# A nanobody interface on an AAA family ATPase from Pectobacterium brasiliense

The site on this Pectobacterium brasiliense AAA family ATPase posed a mixed chemical problem. Nonpolar side chains on a helix and on neighbouring strands lay among acidic, basic and amide groups, so a binder had to cover a greasy surface while accommodating polar ones. All structures and changes in binding described here were computed, and none was measured.

Target sequence: MLLYVSGPHGAGKTTLINGLLQYDSFHKAYSYDCHIPDRTAYERASIRITKYLLEQQENIRRSKETDKIILADRGIYDTLCYIDAYLSLGWISKEQHQTLIEHINNLFFIYTRKKRDKVILLIPNIENLSLRLRKRSFDGDTRWMQENEHFSQILHDCYLTRFITLEKLNIIKVIWLINNASVMENIVYLRDELSKNNKDNNESK

Starting nanobody sequence: QVQLQESGGGLVQAGGSLRLSCAASGNVRRIVVMGWYRQAPGKEREFVAAIFTSGITDYADSVKGRFTISRDNAKNTVYLQMNSLKPEDTAVYYCASNLQHYWGQGTQVTVSS

Structure prediction before any mutation:
């Protein structure tokens, strides 16, 4: 099974994924390493669409070769949230946003329409988000867009609004997780939720 | 596990108002969004309204301007204020936690002409 771990920057996705990978039932997804130099918001979105398309094709293939859960650190649904935030900030035009949406729909719609992707949406605690963003800046991470608290707030809201729309249209199955507990408590919760969903799917045949 | 208890359903005249409540208990710290769905006889369950713990709201087009969702975070309770009720609003209303993940038992709302 391919399982996405989605969420805004500073949500704690890497920590959660590393914790889950300590269990034999989880494998890390293939990640296409892509250097995205200083580019416009539109160019960065275009590059990410291609990156996630290649990753999805490879990880779907790998998921058929194992009974383990393949964990992906983000996917195309995260790009949808980012381009919504770029539009809200005026970093891309309405026409550019529509072009990106149409591009995503044309490339990904076949897999989405036939089978709903399962996505863990990791939502940061507001206090923890600010602390994590300051830590990245202090450690010499120069991700200027991620340091902008205004951008971070808009992006957080875009994740909530985009994911509610995707779920109520039955495009994805969302496991909503607020990061308000220890890594271990979050892992126990997620493993229980994943176990329940497997039983429900079997009963719903 | 999250348990959801609806209340406030009933019979009301067209043009009237009704307030639904949904109290959440159990593992409430995992709740991100609460909302309402409804199901009329012979129809599929449809989305009505949702509210995030942050206060962000979303509404179905058919209820915008007439219905208001609100929450009391201290009580883990959401409210659906339904104004200008129409006969087509007649349905069983279900509270949902994290959208379609946990469901209440439902409360009947009947709007007479």
């Amino acid at each position: 099974m391919l399982l996405y771990v989605s969420g805004p920057h500073g949500a704690g996705k890497t920590t959660l994924i590393n914790g889950l990978l300590q269990y034999d039932s989880f494998h890390k997804a293939y990640s296409y390493d892509c250097h995205i130099p200083d580019r416009t918001a539109y160019e960065r979105a275009s590059i990410r669409i291609t990156k996630y398309l290649l990753e999805q094709q490879e990880n779907i293939r790998r998921s058929k070769e194992t009974d383990k859960i393949i964990l992906a650190d983000r996917g195309i649904y995260d790009t949808l949230c980012y381009i919504d935030a770029y539009l809200s900030l005026g970093w891309i035009s309405k026409e550019q946003h529509q072009t990106l949406i149409e591009h995503i729909n044309n490339l990904f719609f076949i897999y989405t329409r036939k089978k709903r992707d399962k996505v863990i949406l990791l939502i940061p605690n507001i206090e923890n988000l600010s602390l994590r963003l300051r830590k990245r800046s202090f450690d010499g991470d120069t991700r200027w867009m991620q340091e902008n608290e205004h951008f971070s707030q808009i992006l957080h809201d875009c994740y909530l609004t985009r994911f509610i729309t995707l779920e109520k249209l039955n495009i994805i199955k969302v496991i909503w997780l607020i990061n308000n507990a220890s890594v271990m408590e979050n892992i126990v919760y997620l493993r229980d939720e994943l176990s329940k969903n497997n039983k429900d799917n079997n009963e719903s045949k | 596990q999250v348990q959801l208890q609806e209340s406030g359903g009933g019979l009301v005249q067209a043009g009237g108002s009704l307030r639904l409540s949904c109290a959440a208990s159990g593992n409430v710290r995992r709740i991100v969004v609460m909302g309402w769905y409804r199901q009329a006889p012979g129809k599929e369950r449809e989305f009505v309204a949702a509210i995030f713990t942050s206060g962000i709201t979303d509404y179905a087009d058919s209820v915008k301007g007439r219905f208001t969702i609100s929450r009391d975070n201290a009580k883990n309770t959401v409210y659906l204020q339904m104004n200008s009720l129409k006969p087509e609003d007649t349905a069983v209303y279900y509270c949902a936690s994290n959208l379609q993940h946990y469901w209440g038992q439902g409360t009947q709302v009947t709007v007479s002409s």

Residues are numbered sequentially along each chain, not by an antibody scheme. In the starting model, binder Val32, Val33, Phe52, Asn98 and Leu99 gathered around target Trp176. Binder Arg29, Asp58 and His101 made polar contacts with target Glu185, Lys168 and Glu193, respectively. Each variant was made from the current lead, the best design at that point, and compared with it.

## Around target Glu167 and Trp176

Binding-wise, the Q100R variant was predicted to be impaired. Binder Gln100, in CDR3, had only grazed target Glu167 and Asn170. Arginine might in principle pair with the glutamate, but no reliable pose emerged, so the contacts could not explain the decline. The starting design was retained.

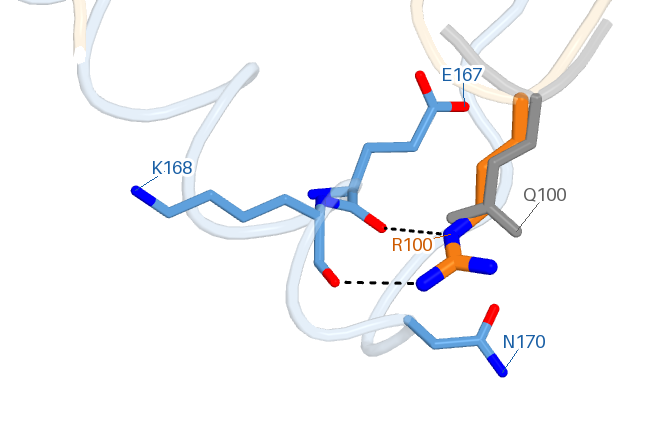
Q100R near target Glu167, Lys168 and Asn170, with the old side chain gray, the new one orange and target residues blue, as in the other close-ups. Only one of the repeated predictions is pictured each time, with dashes for its possible hydrogen bonds; the description keeps to bonds found in a majority of the models.

For binding to the target, V33W was computed to be beneficial. Binder Val33, in CDR1, had rested against target Trp176, and the larger indole kept that contact while reaching Ile164. Binder Asp58 also came against Ile164, whereas binder Leu99 lost its packing with Ile164, Glu167 and Trp176. A broad ring spanning helix and strand probably outweighed that loss. This variant became the current lead.

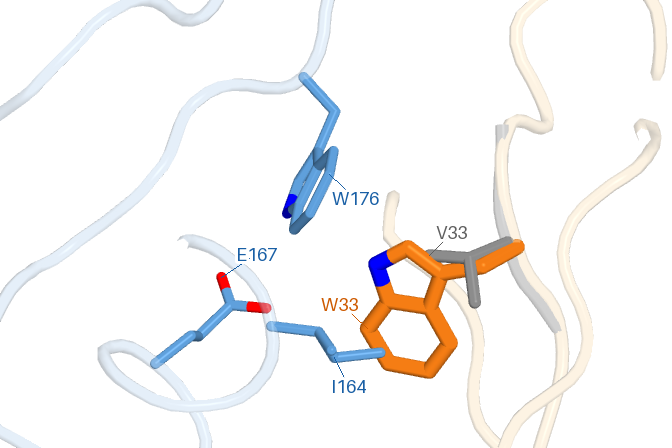
V33W with target Ile164, Glu167 and Trp176.

## CDR2 and the flanking loops

The S54T/Y59S variant was predicted to bind about as strongly as the current lead. In CDR2, binder Ser54 had brushed target Leu160, and threonine brushed His156 as well. Tyrosine and serine at binder position 59 each made only glancing contact with target Lys168. Both positions appeared peripheral, and neither replacement was kept.

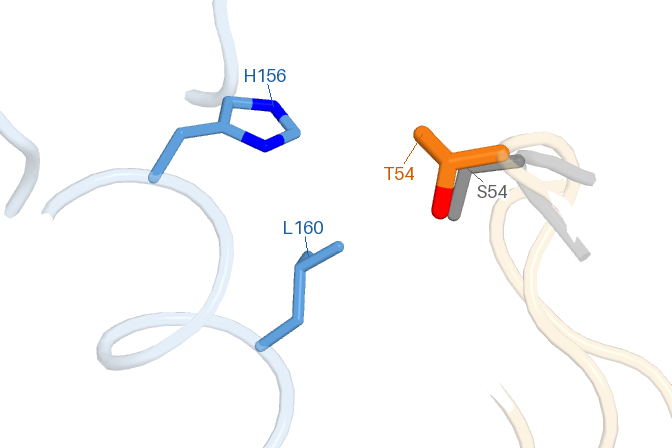
S54T with target His156 and Leu160.

R29Y/F52Y greatly weakened predicted affinity and was discarded. Binder Arg29, in CDR1, had formed a salt bridge with target Glu185 and a backbone hydrogen bond to Asn180. Binder Phe52, in CDR2, had packed against target Leu160, Ile164 and Trp176. The variant removed a charge and introduced a hydroxyl at a nonpolar patch, but it gave no dependable pose, and the two effects could not be separated.

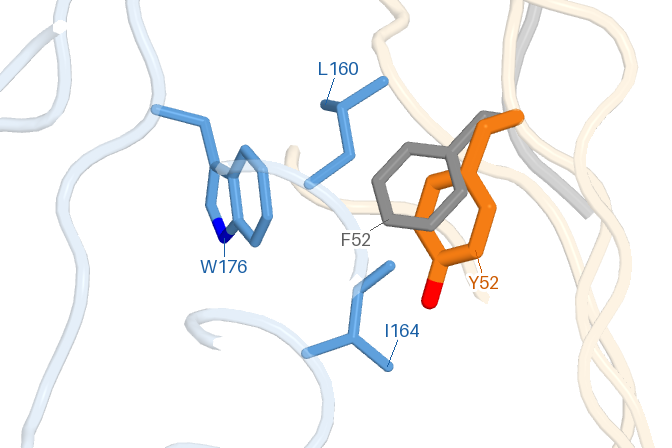
F52Y with target Leu160, Ile164 and Trp176.

In predicted binding, the Y102K variant was improved. Binder Tyr102, in CDR3, had hydrogen-bonded to target Glu193 in the starting model, but had no stable target contact in the current lead, and neither did lysine. Binder Leu99 gained packing against target Tyr189. The benefit may have been indirect, through loop conformation or a positive charge in the vicinity of acidic residues, though the contacts did not settle this. Y102K was carried forward.

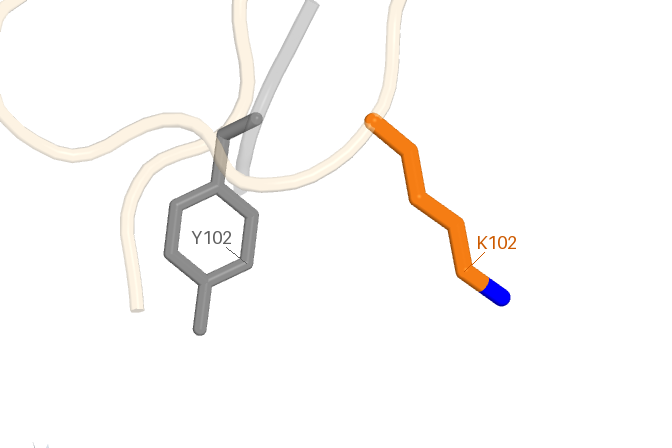
Y102K, with the old binder laid onto the new pose and no target residue close enough to be drawn.

As far as modelled binding went, I56L was neutral. Binder Ile56, in CDR2, had lain against target Asp157, and leucine extended this to Leu160 and Thr161. Binder Asp58 meanwhile lost its packing with target Ile164. The wider contact brought no evident net benefit, and isoleucine stayed.

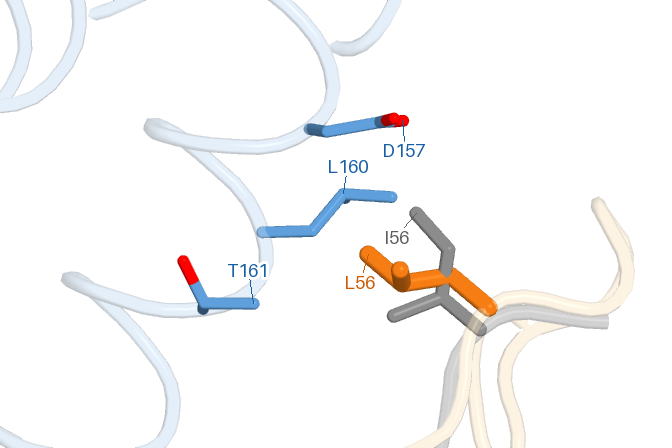
I56L with target Asp157, Leu160 and Thr161.

## The Leu160, Ile164 and Trp176 patch of the target

The F52I variant was expected to bind more weakly than the current lead. Binder Phe52 had spanned target Leu160, Ile164 and Trp176, whereas isoleucine reached only Leu160. A new hydrogen bond from binder Trp33 to target Glu167 did not make up the difference. Hydrophobicity alone thus seemed insufficient without the reach and flat face of the ring, and phenylalanine was retained.

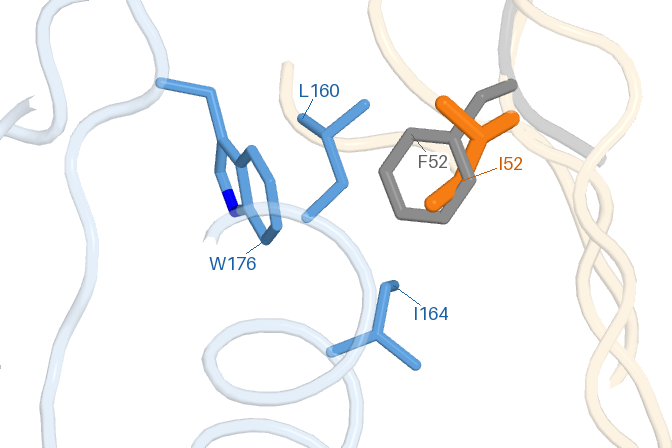
F52I with target Leu160, Ile164 and Trp176.

F52Y/S54G sharply lowered computed affinity. Binder Tyr52 held target Ile164 and Trp176 but lost Leu160, and Gly54 gave up the serine's light touch on that leucine. Binder Trp33 lost Ile164, Ile56 moved from target Asp157 to Leu160, and Arg30 gained packing with target Asn186. The hydroxyl may have fitted the nonpolar patch poorly, although glycine could also have loosened CDR2. Neither replacement was adopted.

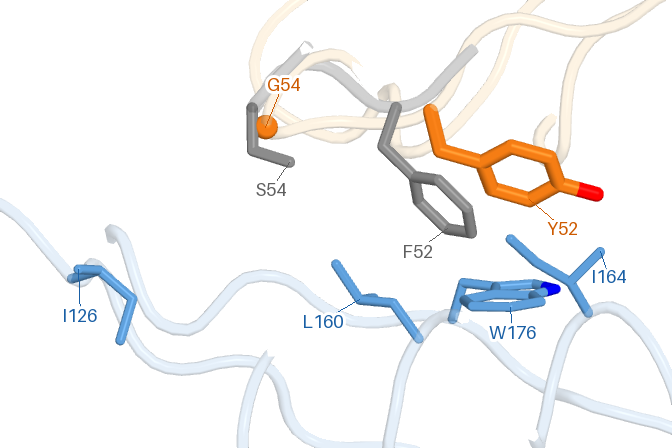
F52Y/S54G with target Ile126, Leu160, Ile164 and Trp176.

Binding-wise, the W33F variant was modelled as impaired. Like tryptophan, binder Phe33 contacted target Ile164 and Trp176, but binder Asp58 no longer packed against Ile164. The smaller ring probably filled the space less completely while touching the same partners. Tryptophan remained in the current lead.

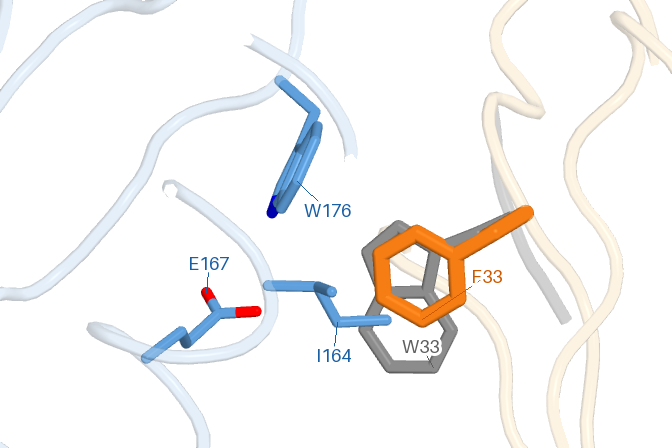
W33F with target Ile164, Glu167 and Trp176.

## The CDR loops across the target's strands and helices

For predicted binding, R29K was neutral. Lysine at binder position 29 preserved both the salt bridge to target Glu185 and the backbone hydrogen bond to Asn180, as suited an exchange of one long cationic side chain for another. It was not carried forward.

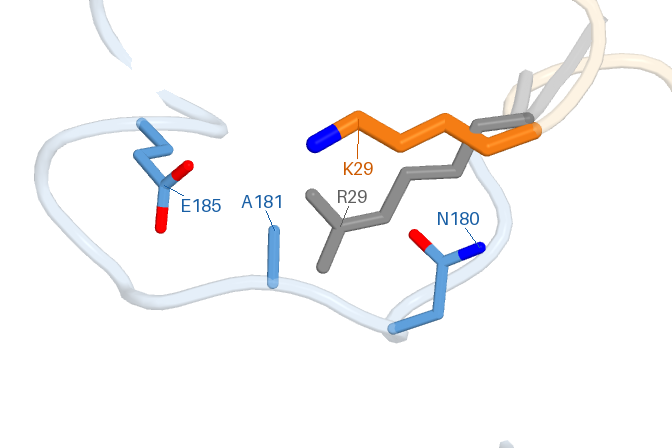
R29K with target Asn180, Ala181 and Glu185.

The W33G/H101Q variant was computed to bind more weakly than the current lead, and its pose shifted. Binder Gly33 lost the indole's packing with target Ile164 and Trp176. In CDR3, binder His101 had hydrogen-bonded to target Glu193 and packed against Lys196. Glutamine kept the Glu193 bond, added others to Tyr189 and the Trp176 backbone, and touched Ile175 instead of Lys196.

Binder Arg30 and Asn98 also gained hydrogen bonds involving backbone atoms, while binder Phe52 lost target Leu160 and other CDR2 contacts rearranged. The added polar contacts apparently could not offset the missing nonpolar bulk, though neither replacement was tested alone. Both were dropped.

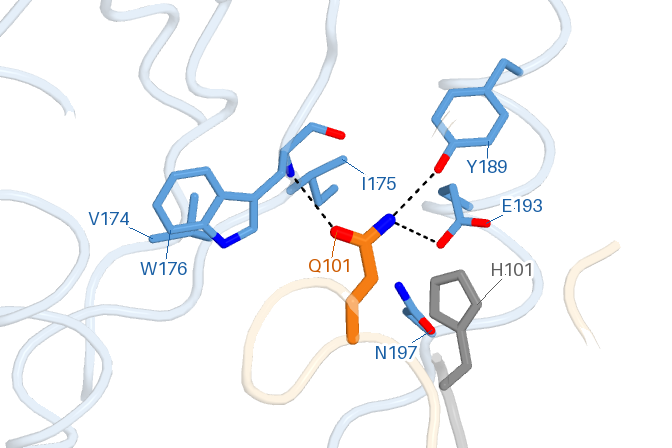
H101Q, with the old binder laid onto the new pose, near target Val174, Ile175, Trp176, Tyr189, Glu193 and Asn197.

F52M/Y59E markedly weakened predicted affinity and was not kept. Binder Met52 reached target Leu160 and Ile164 but not Trp176. Binder Glu59 lost the tyrosine's slight contact with target Lys168, and Asp58 lost its packing with Ile164. Separation from Trp176 echoed F52I, but the new negative charge beside Asp58 may also have contributed.

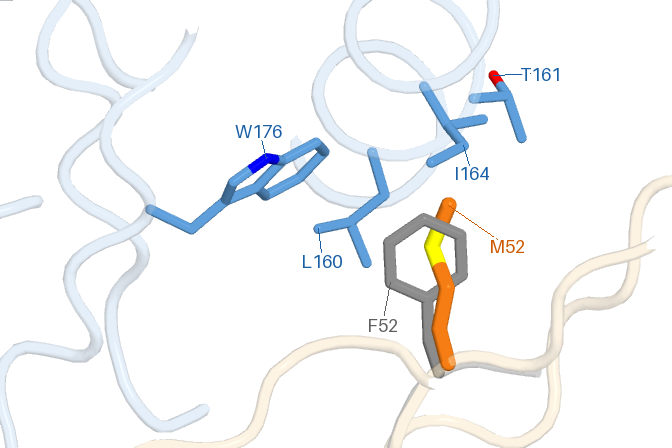
F52M with target Leu160, Thr161, Ile164 and Trp176.

In computed binding, the V32I variant was essentially unchanged. Binder Val32, in CDR1, had sat against target Ile123, Trp176 and Ile178, and isoleucine added Leu177. This strand surface accepted the extra methyl group without evident reward, so valine stayed.

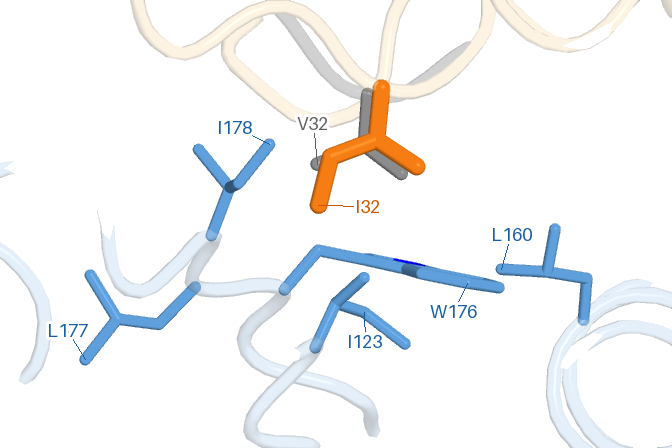
V32I with target Ile123, Leu160, Trp176, Leu177 and Ile178.

As far as predicted binding went, Y59E/N98M was strongly detrimental. Binder Tyr59 had skimmed target Lys168, and Asn98, in CDR3, had packed against target Trp176. The variant could not be placed with confidence, leaving the cause unresolved, and was discarded. Y59E had now appeared in two poor variants, but never alone.

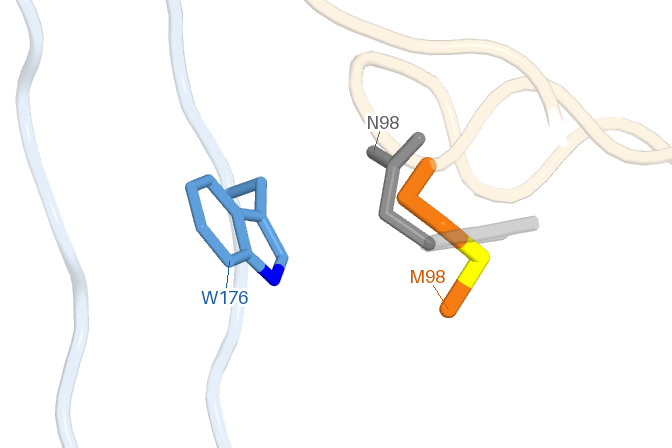
N98M with target Trp176.

The R29S variant was expected to bind about as strongly as the current lead. Binder Ser29 lost the salt bridge to target Glu185 but kept the backbone hydrogen bond to Asn180. Together with R29K, this suggested that the charge pair contributed little, as is common where water competes for both partners. Arginine was left in place.

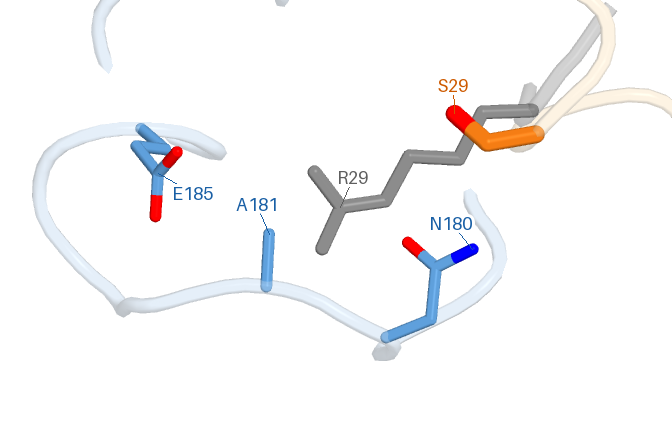
R29S with target Asn180, Ala181 and Glu185.

## The target helix from Asp157 to Lys168

V28T/D58V improved predicted affinity. Neither valine nor threonine at binder position 28, in CDR1, contacted the target steadily. In CDR2, binder Val58 kept the packing with target Ile164 but gave up the aspartate's salt bridge to Lys168, and binder Leu99 lost target Tyr189. A nonpolar neighbour may have suited Ile164 better than a carboxylate, which is costly to strip of water, but an indirect effect of Thr28 could not be excluded. Both replacements entered the current lead.

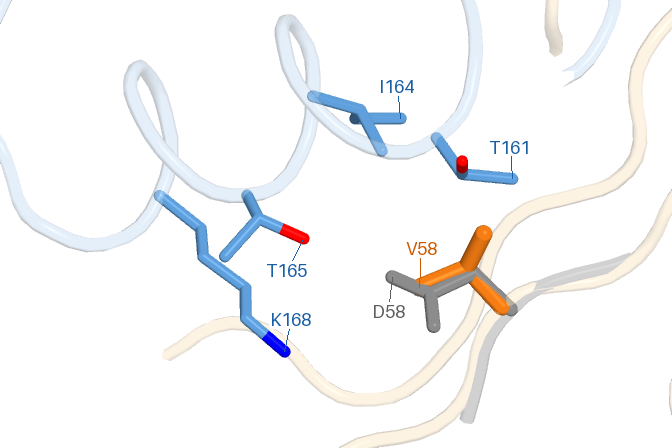
D58V with target Thr161, Ile164, Thr165 and Lys168.

Binding-wise, the F52Y/H101R variant was predicted to be severely impaired. The pose shifted, with binder Tyr52 contacting target Ile123 and Leu160 but no longer Ile164 or Trp176. Binder Arg101 lost the histidine's hydrogen bond to target Glu193 and lay near the like charge of Lys196. Binder Trp33, Tyr37 and Ser97 engaged target Lys168 in place of Phe47, while Arg29 lost target Asn180 and Val32 lost Ile123. Disrupted packing and charge repulsion were both plausible causes, and the variant was set aside.

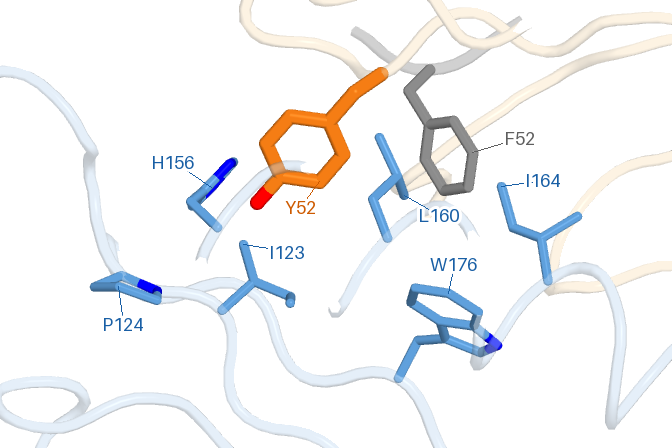
F52Y with target Ile123, Pro124, His156, Leu160, Ile164 and Trp176.

For modelled binding, I56M was neutral. Like leucine, binder Met56 added target Leu160 and Thr161 to the Asp157 contact. Binder Arg29 lost its backbone bond to target Asn180, and Val32 lost target Ile123. Broader contact at this position again gave no net gain, and isoleucine was retained.

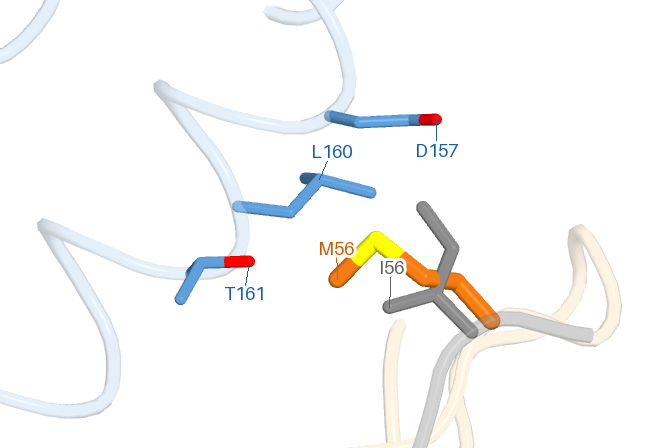
I56M with target Asp157, Leu160 and Thr161.

## What the predictions favored

The best design overall carried V28T/V33W/D58V/Y102K. It was predicted to bind far better than the starting nanobody, and its interface was modelled with confidence.

Final nanobody sequence: QVQLQESGGGLVQAGGSLRLSCAASGNTRRIVWMGWYRQAPGKEREFVAAIFTSGITVYADSVKGRFTISRDNAKNTVYLQMNSLKPEDTAVYYCASNLQHKWGQGTQVTVSS

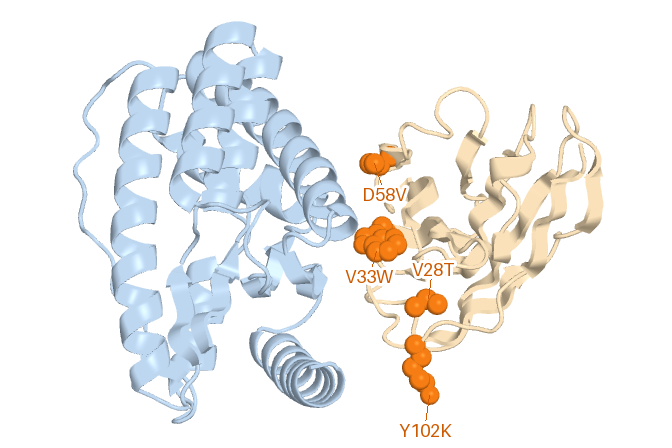
The final complex, with the target pale blue, the binder pale orange and side chains differing from the start as orange spheres.

The predictions favored broad nonpolar coverage of target Leu160, Ile164 and Trp176. Binder position 33 did best with tryptophan and position 52 with phenylalanine. Around them, Val32 covered the target strands, Asn98 met Trp176, and framework Phe47 and Val58 lay against Ile164, although Val58 was tested only with Thr28. At the edge, binder Arg30 met target Asn186 and Tyr189, His101 hydrogen-bonded to target Glu193, and Lys102 was preferred without direct contact. Binder position 32 accepted either valine or isoleucine, position 56 accepted several nonpolar side chains, and position 29 did not need a charge.

The predictions argued against smaller side chains at binder position 33, aliphatic ones at 52 and arginine at 100. Tyr52, Glu59, Met98 and Arg101 also warranted caution, although each was tested only in combination. Overall, close aromatic packing on the central patch was favored over additional peripheral contacts or preserving every salt bridge.